The target is a lipoprotein from Chryseobacterium.

Target sequence (residues cited without a prefix): MKAWSYLLLLFIMITSCSGNSSSQKLTWYNNSAITNITEDPDKPNEVVRVAIGISAQVFYISKKSPDYKSLIEKATLSFKESKTYNIGIENKTNIIKEIKEVK

Starting antibody Fv (H: heavy, L: light, each numbered sequentially): VH: QVQLVQSGAEVKKPGSSVKVSCKASGGTLSNVEIHWVRQAPGQGLEWMGGIIPFLDLIDYNQRFKGRVTITADESTSTAYMELSSLRSEDTAVYYCARLTYDRAHNILEEYWGQGTLVTVSS VL: DIVMTQTPLSLSVTPGQPASISCRSSQSLSRSGGIILLHWYLQKPGQSPQLLIYFVSNRASGVPDRFSGSGSGTDFTLKISRVEAEDVGVYYCMQEHLLPWTFGQGTKLEIK

The predicted pose of the binder on its target:
Amino acid sequence: MKAWSYLLLLFIMITSCSGNSSSQKLTWYNNSAITNITEDPDKPNEVVRVAIGISAQVFYISKKSPDYKSLIEKATLSFKESKTYNIGIENKTNIIKEIKEVK
Amino acid sequence: QVQLVQSGAEVKKPGSSVKVSCKASGGTLSNVEIHWVRQAPGQGLEWMGGIIPFLDLIDYNQRFKGRVTITADESTSTAYMELSSLRSEDTAVYYCARLTYDRAHNILEEYWGQGTLVTVSS
Amino acid sequence: DIVMTQTPLSLSVTPGQPASISCRSSQSLSRSGGIILLHWYLQKPGQSPQLLIYFVSNRASGVPDRFSGSGSGTDFTLKISRVEAEDVGVYYCMQEHLLPWTFGQGTKLEIK
């Protein structure tokens, strides 16, 4: 009836990572395509909404990111062509931080 | 349904600029791409650049070496293309095109404006 | 820039007969996603261009099923199974694979 993954409850003291993109801990959606790009109705000047693969989650690209143009160009290409990338997500915010070529 | 109406024909001197408008009626510029394509007399089609307004994404054909500026005003549903430092070889019909892509249904819709003749002569 | 080369540049066809137009790109238009951003346009006399085929083989809205597209890699083909008088005009292929987007030189189709 339910296929449910269970969560381990873990007490973790959060230690912040240092502030460059290569030092961030990201969750990666590997070999994945961007399947939707839409305007955010709440914050249209701050973020763009993005879907990855068949995920029902809403992800974002920040318009304030210094990498915004590179990220949105790759996202748009993936959306149109189904070109796959390795997509790095900041977990707490669902903001896409990196889009990399698959090897 | 959606129509793209462009500004009228212009006659310009070399070295001046032209700004062509493209107004979408029956629709908005939300979630669309606007592209500019020109056609010199008796010649083929040349892509000049495009804008996706809601993404703040603008791309240019580098052949124009920064002479092209593309903008959009979402409040008036109007896109603009400005070409500066005009030369006689810039004499062409200038088209705007509006594209939307519905990926879930694999539907690409594309509408073209009527074209704007720009003549550059002394 | 990706150069798009069309053959033939001019085509004269008896009504009811088939026509075929070739488009070759200077480099492959394939990517890992399997979708190829190759389109075909028709510009009828005195009109703006109109989208005919997108992503190699998908007919645009209102395009009759006598039009079909195929191809992969660098070689693409537009076919008209039975040419009609309304099909006259200039046909262009176009690629969105890399910036700048580029068109073929055009193929003029006329009725004999």

All structures and changes in binding described here come from computer prediction, not from laboratory measurement.

What does arginine in place of L:Ile35 do to the starting design?

Prediction: It is expected to help. In CDR-L1, isoleucine only rests against the target's Glu81. Arginine keeps that contact and adds hydrogen bonds to Ser82 and the backbones of Lys80 and Glu81, which may secure the end of this helix, although L:Arg31 loses touch with Leu77. This design becomes the parent, the one on which further swaps are made.

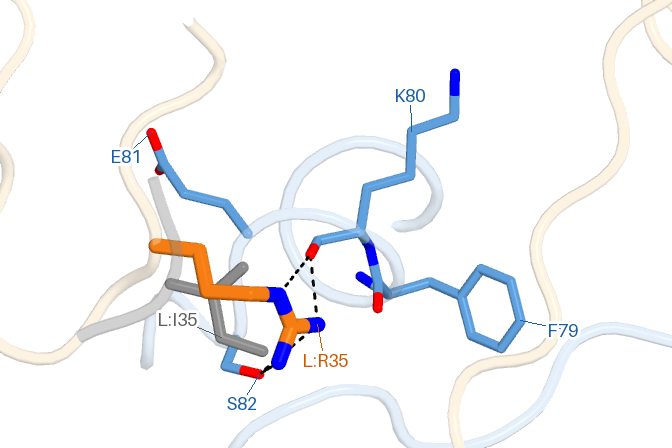
Arginine (orange) in place of L:Ile35 (gray), with target residues Phe79, Lys80, Glu81 and Ser82 in blue. Dashes in these pictures mark polar contacts in a single prediction; the text counts only contacts that most of the models share.

How does aspartate in place of H:Glu33 fare?

Prediction: The swap is predicted to weaken binding. Either acid at this CDR-H1 position forms a salt bridge with Lys80, so the contacts do not explain the loss. Perhaps the shorter aspartate reaches the lysine with poorer geometry. The parent keeps glutamate.

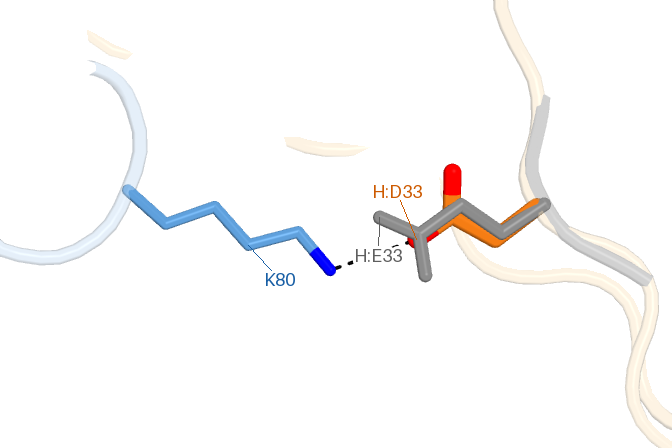
Aspartate in place of H:Glu33, with the target's Lys80.

What about tyrosine in place of H:Ile52, valine in place of H:Leu55 and valine in place of H:Arg103, all together?

Prediction: This design is expected to be a much weaker binder, and is dropped. In CDR-H2, tyrosine only grazes Thr76, as isoleucine does, while H:Val55 falls short of Ile37. In CDR-H3, H:Val103 still meets Phe79 but gives up arginine's contact with Thr35 and its hydrogen bonds to Ser82 and the Phe79 backbone. Neighboring CDR-H2 residues also let go of Lys69. The shorter side chains are plausible causes, but no single swap can be blamed.

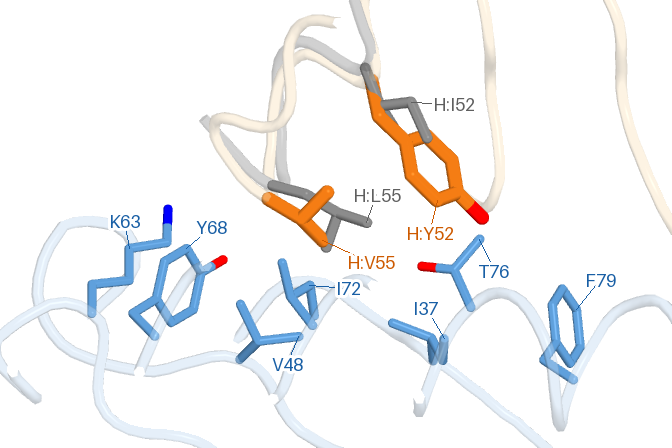
Valine in place of H:Leu55 and tyrosine in place of H:Ile52, with target residues including Ile37, Val48, Ile72 and Thr76.

What follows from methionine in place of L:Glu96?

Prediction: It is expected to hurt. This CDR-L3 glutamate pairs with Lys80, whereas uncharged methionine finds no lasting contact. The lysine seems to favor an acid from the light chain as well as the heavy, and the parent is retained.

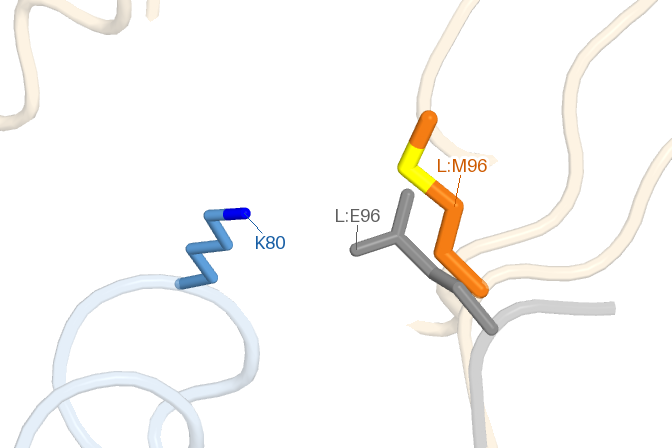
Methionine in place of L:Glu96, with the target's Lys80.

What if a design has asparagine in place of H:Asp102, glycine in place of L:Ser32 and isoleucine in place of L:Arg35?

Prediction: Together they are predicted to strengthen binding. Neither H:102 in CDR-H3 nor L:32 in CDR-L1 holds a steady contact before or after, and returning to isoleucine sacrifices arginine's hydrogen bonds. Elsewhere, H:Asn31 gains a hydrogen bond to the Glu39 backbone and L:Arg31 regains Leu77, while CDR-H2 loses contacts with Lys69 and Glu73. These shifts do not clearly explain the gain, and no swap is isolated. All three pass into the new parent.

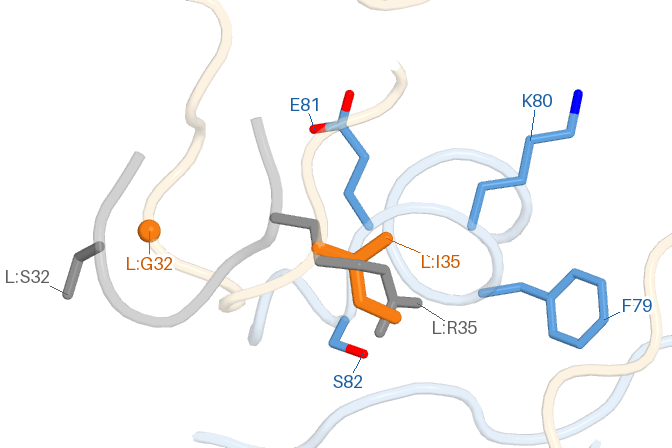
Isoleucine in place of L:Arg35 and glycine in place of L:Ser32, with target residues Phe79 through Ser82.

What does histidine in place of L:Pro100 do?

Prediction: The design is expected to be a stronger binder, and becomes the parent. Neither residue has a stable contact with the target, but nearby in CDR-L3, L:Leu98 now lies against Glu73 and Thr76. L:Gly34 also gains a backbone hydrogen bond with Glu81, while L:Arg31 loses its packing against Leu77, Glu81 and Lys83. Removing the rigid proline may let the loop settle against the helix.

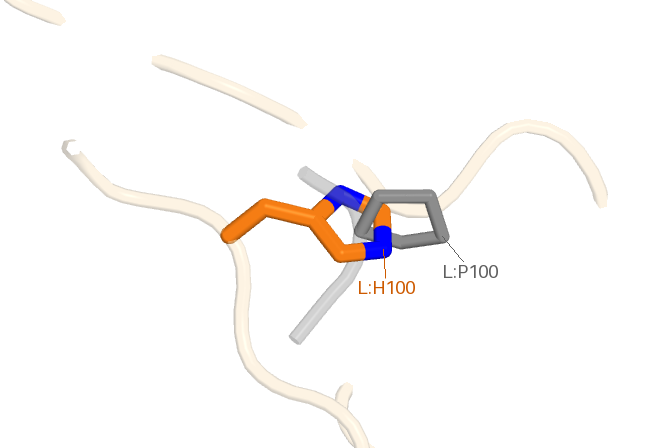
Histidine in place of L:Pro100, with the old binder overlaid on the new pose and no target residue near enough to draw.

And aspartate in place of L:Gly32?

Prediction: Binding is expected to stay about the same. Glycine only brushes Lys83 and Thr84. Aspartate forms a salt bridge with Lys83 but also approaches the target's Glu101, so attraction and repulsion may cancel. The swap is not kept.

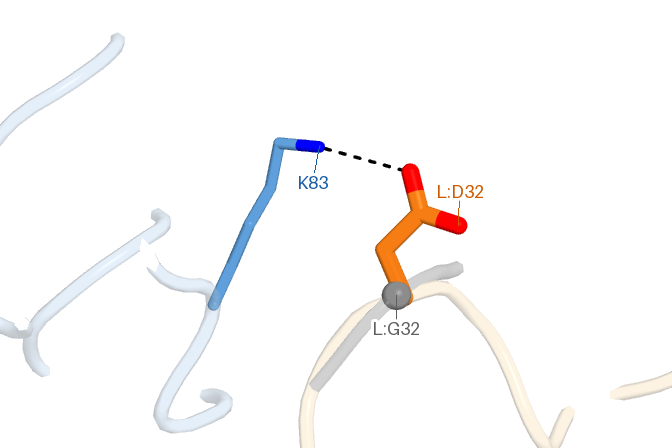
Aspartate in place of L:Gly32, with the target's Lys83.

How does glutamate in place of H:Asp56 compare with the parent?

Prediction: It is expected neither to help nor to hurt. The longer acid preserves the CDR-H2 salt bridge to Lys63 and adds some packing against it, apparently to little effect. Aspartate stays.

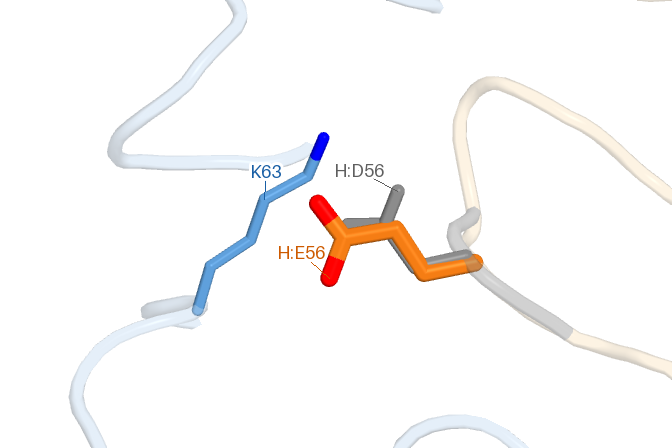
Glutamate in place of H:Asp56, with the target's Lys63.

What happens with histidine in place of L:Ile35?

Prediction: Binding is predicted to be much the same, so isoleucine remains. Histidine loses contact with Ser82 but still sits against Glu81 and keeps the backbone hydrogen bond to it, a bond that needs no particular side chain.

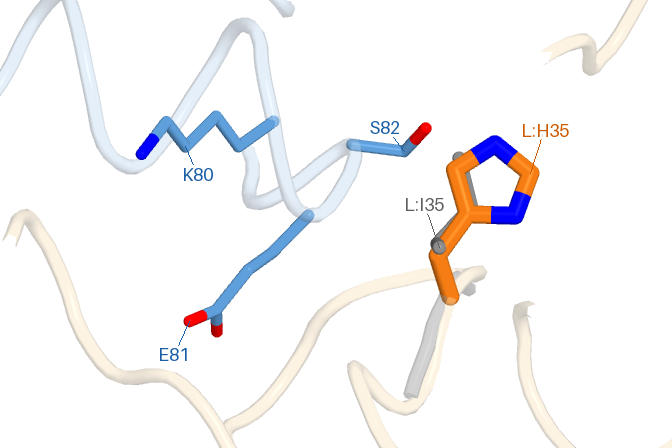
Histidine in place of L:Ile35, with the target's Lys80, Glu81 and Ser82.

What is the effect of valine in place of H:Tyr101?

Prediction: Little difference is expected. The CDR-H3 tyrosine lies against Phe79 and Lys80, and the smaller valine reaches only Phe79. H:Arg103 gains a hydrogen bond to the Lys80 backbone. The ring's extra contact may be worth little, and the parent stands.

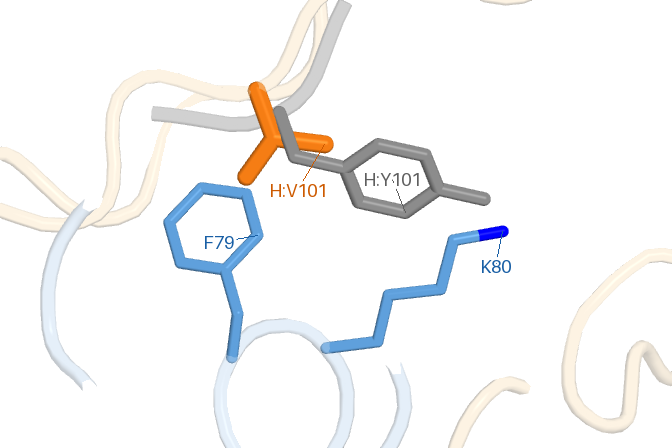
Valine in place of H:Tyr101, with the target's Phe79 and Lys80.

What about phenylalanine in place of H:Leu55?

Prediction: The swap is predicted to weaken binding, and is discarded. Like leucine, phenylalanine meets the hydrophobic patch of Ile37, Val48 and Ile72 and keeps a backbone hydrogen bond to Tyr68. However, its neighbor H:Phe54 comes away from Ile37 and Thr38, and H:Asn31 moves its hydrogen bond from the backbone of Glu39 to that of Ile37. The bulkier ring probably fits at its neighbor's expense.

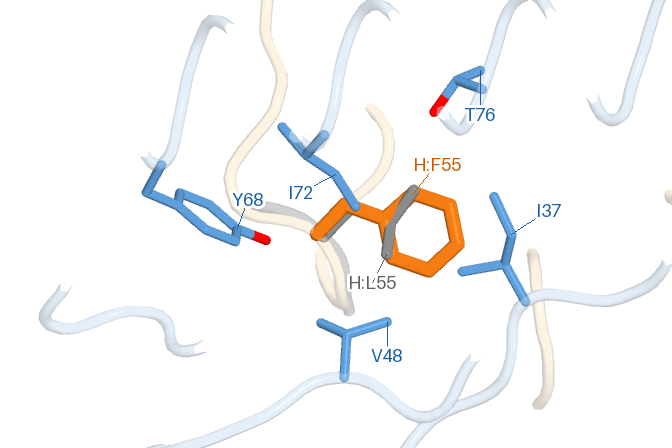
Phenylalanine in place of H:Leu55, with the target's Ile37, Val48, Tyr68, Ile72 and Thr76.

How does proline in place of H:Tyr101 fare?

Prediction: The design is expected to bind about as well as the parent, which is kept. Proline leaves Lys80 and only skims Phe79, suggesting that tyrosine's packing there is dispensable.

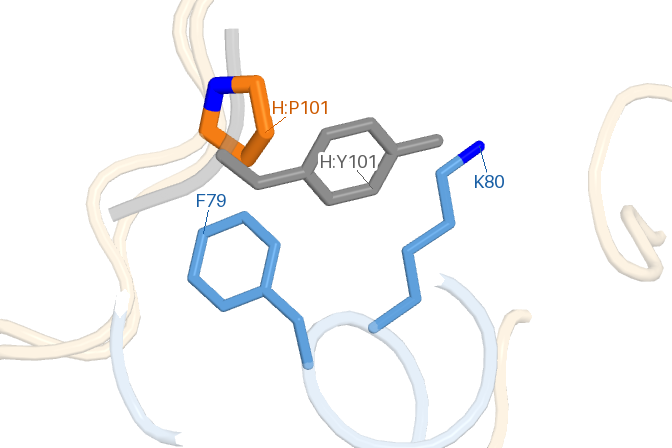
Proline in place of H:Tyr101, with the target's Phe79 and Lys80.

What does glutamine in place of L:Gly32 do?

Prediction: No real change in binding is predicted. Glutamine forms a hydrogen bond to Thr84, which glycine hardly reaches, but L:Gly34 loses its backbone bond with Glu81. The trade may be an even one, and glycine stays.

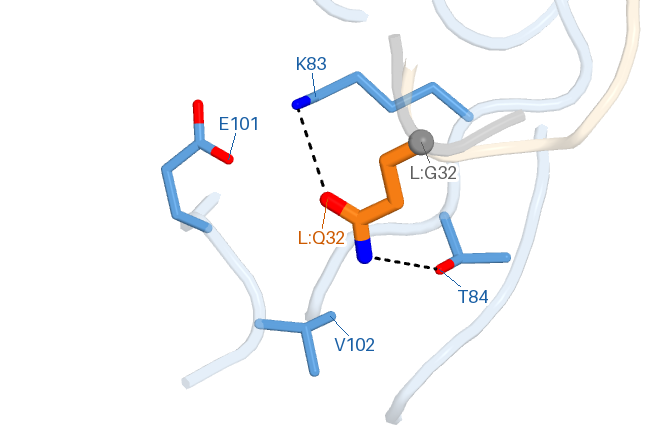
Glutamine in place of L:Gly32, with the old binder overlaid on the new pose beside the target's Lys83, Thr84, Glu101 and Val102.

And glutamine in place of H:Ile52?

Prediction: It is expected to hurt. Isoleucine makes only a glancing contact with Thr76 and glutamine makes no steady one, which hardly explains the result. The hydrophobic, branched isoleucine may support the shape of CDR-H2. It stays in the parent.

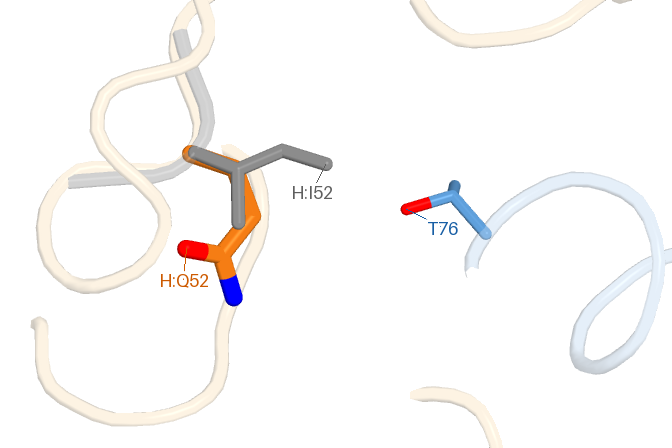
Glutamine in place of H:Ile52, with the target's Thr76.

What comes of combining arginine in place of H:Glu33, serine in place of H:Asp56 and arginine in place of L:Gly34?

Prediction: This design is expected to be a far weaker binder, and is set aside. The antibody sits differently on the target, and the salt bridges from H:33 to Lys80 and H:56 to Lys63 disappear. H:Arg33 instead meets Asn36 and Phe79, serine has no stable partner, and L:Arg34 exchanges glycine's backbone bond for a salt bridge with Glu81 and contact with Ser82. Reversing the charge beside Lys80 is a likely contributor, though the swaps cannot be separated.

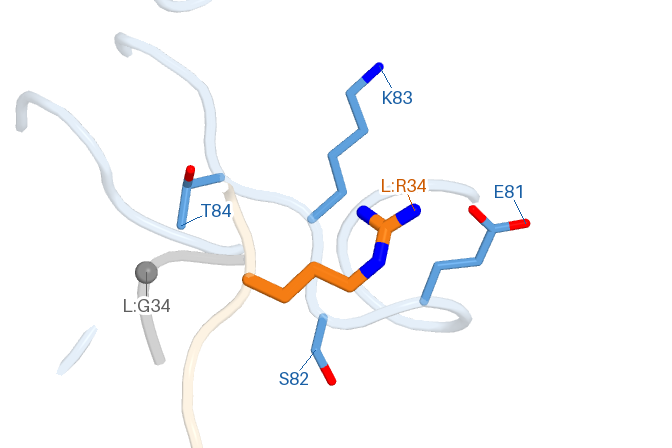
Arginine in place of L:Gly34, with the old binder overlaid on the new pose beside target residues Glu81 through Thr84.

What about serine in place of H:Asn31, proline in place of H:Asp56 and phenylalanine in place of H:Tyr101?

Prediction: Binding is expected to be roughly unchanged, and none of the swaps is kept. Serine bonds to the backbone of Ile37 rather than Glu39, and phenylalanine keeps tyrosine's contacts. Proline forfeits the Lys63 salt bridge and only grazes Tyr68. Meanwhile H:Leu57 gains Thr76 and H:Leu55 loses Ile37. The Lys63 bridge thus appears inessential, at least in this combination.

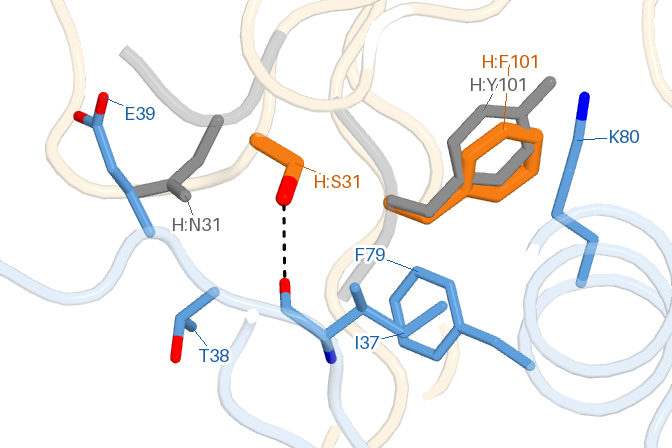
Phenylalanine in place of H:Tyr101 and serine in place of H:Asn31, with the target's Ile37, Thr38, Glu39, Phe79 and Lys80.

What happens with glutamine in place of H:Tyr101?

Prediction: It is predicted to leave binding about where it is, and tyrosine stays. Glutamine makes only faint contact with Phe79 and Lys80, which agrees with valine and proline in suggesting that no ring is needed here.

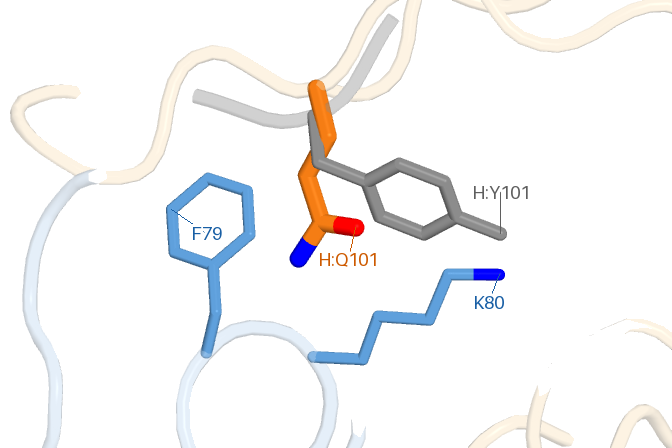
Glutamine in place of H:Tyr101, with the target's Phe79 and Lys80.

Which design comes out best overall?

Prediction: The one with asparagine in place of H:Asp102, glycine in place of L:Ser32 and histidine in place of L:Pro100. It is expected to be a much stronger binder than the start, and its interface is modelled with confidence.

Its sequence: VH: QVQLVQSGAEVKKPGSSVKVSCKASGGTLSNVEIHWVRQAPGQGLEWMGGIIPFLDLIDYNQRFKGRVTITADESTSTAYMELSSLRSEDTAVYYCARLTYNRAHNILEEYWGQGTLVTVSS VL: DIVMTQTPLSLSVTPGQPASISCRSSQSLSRGGGIILLHWYLQKPGQSPQLLIYFVSNRASGVPDRFSGSGSGTDFTLKISRVEAEDVGVYYCMQEHLLHWTFGQGTKLEIK

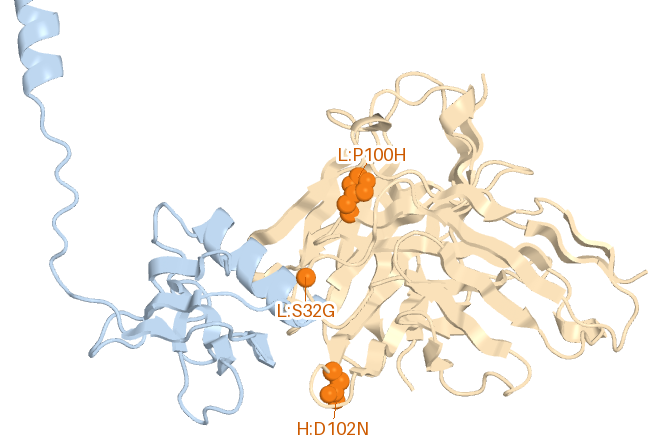
The whole final complex, with the target in pale blue, the binder in pale orange and side chains that differ from the start as orange spheres.

What does this target want from a binder?

The predictions favor glutamates at both H:33 and L:96 to pair with Lys80. They also favor a snug hydrophobic CDR-H2, with H:Leu55 on Ile37, Val48 and Ile72, H:Phe54 beside it and isoleucine at H:52. In the best model, H:Arg103 reaches Thr35, Phe79 and Ser82, CDR-L1 holds Glu81, and L:Leu98 lies along the helix, though their separate contributions are uncertain. The retained swaps make little direct contact, so they probably act through loop shape.

The predictions argue against shortening H:Glu33, removing the charge of L:Glu96, enlarging H:Leu55, making H:52 polar and, less certainly, placing a positive charge beside Lys80. H:101 tolerates varied side chains, and added contacts at L:32 or H:56 bring no predicted gain.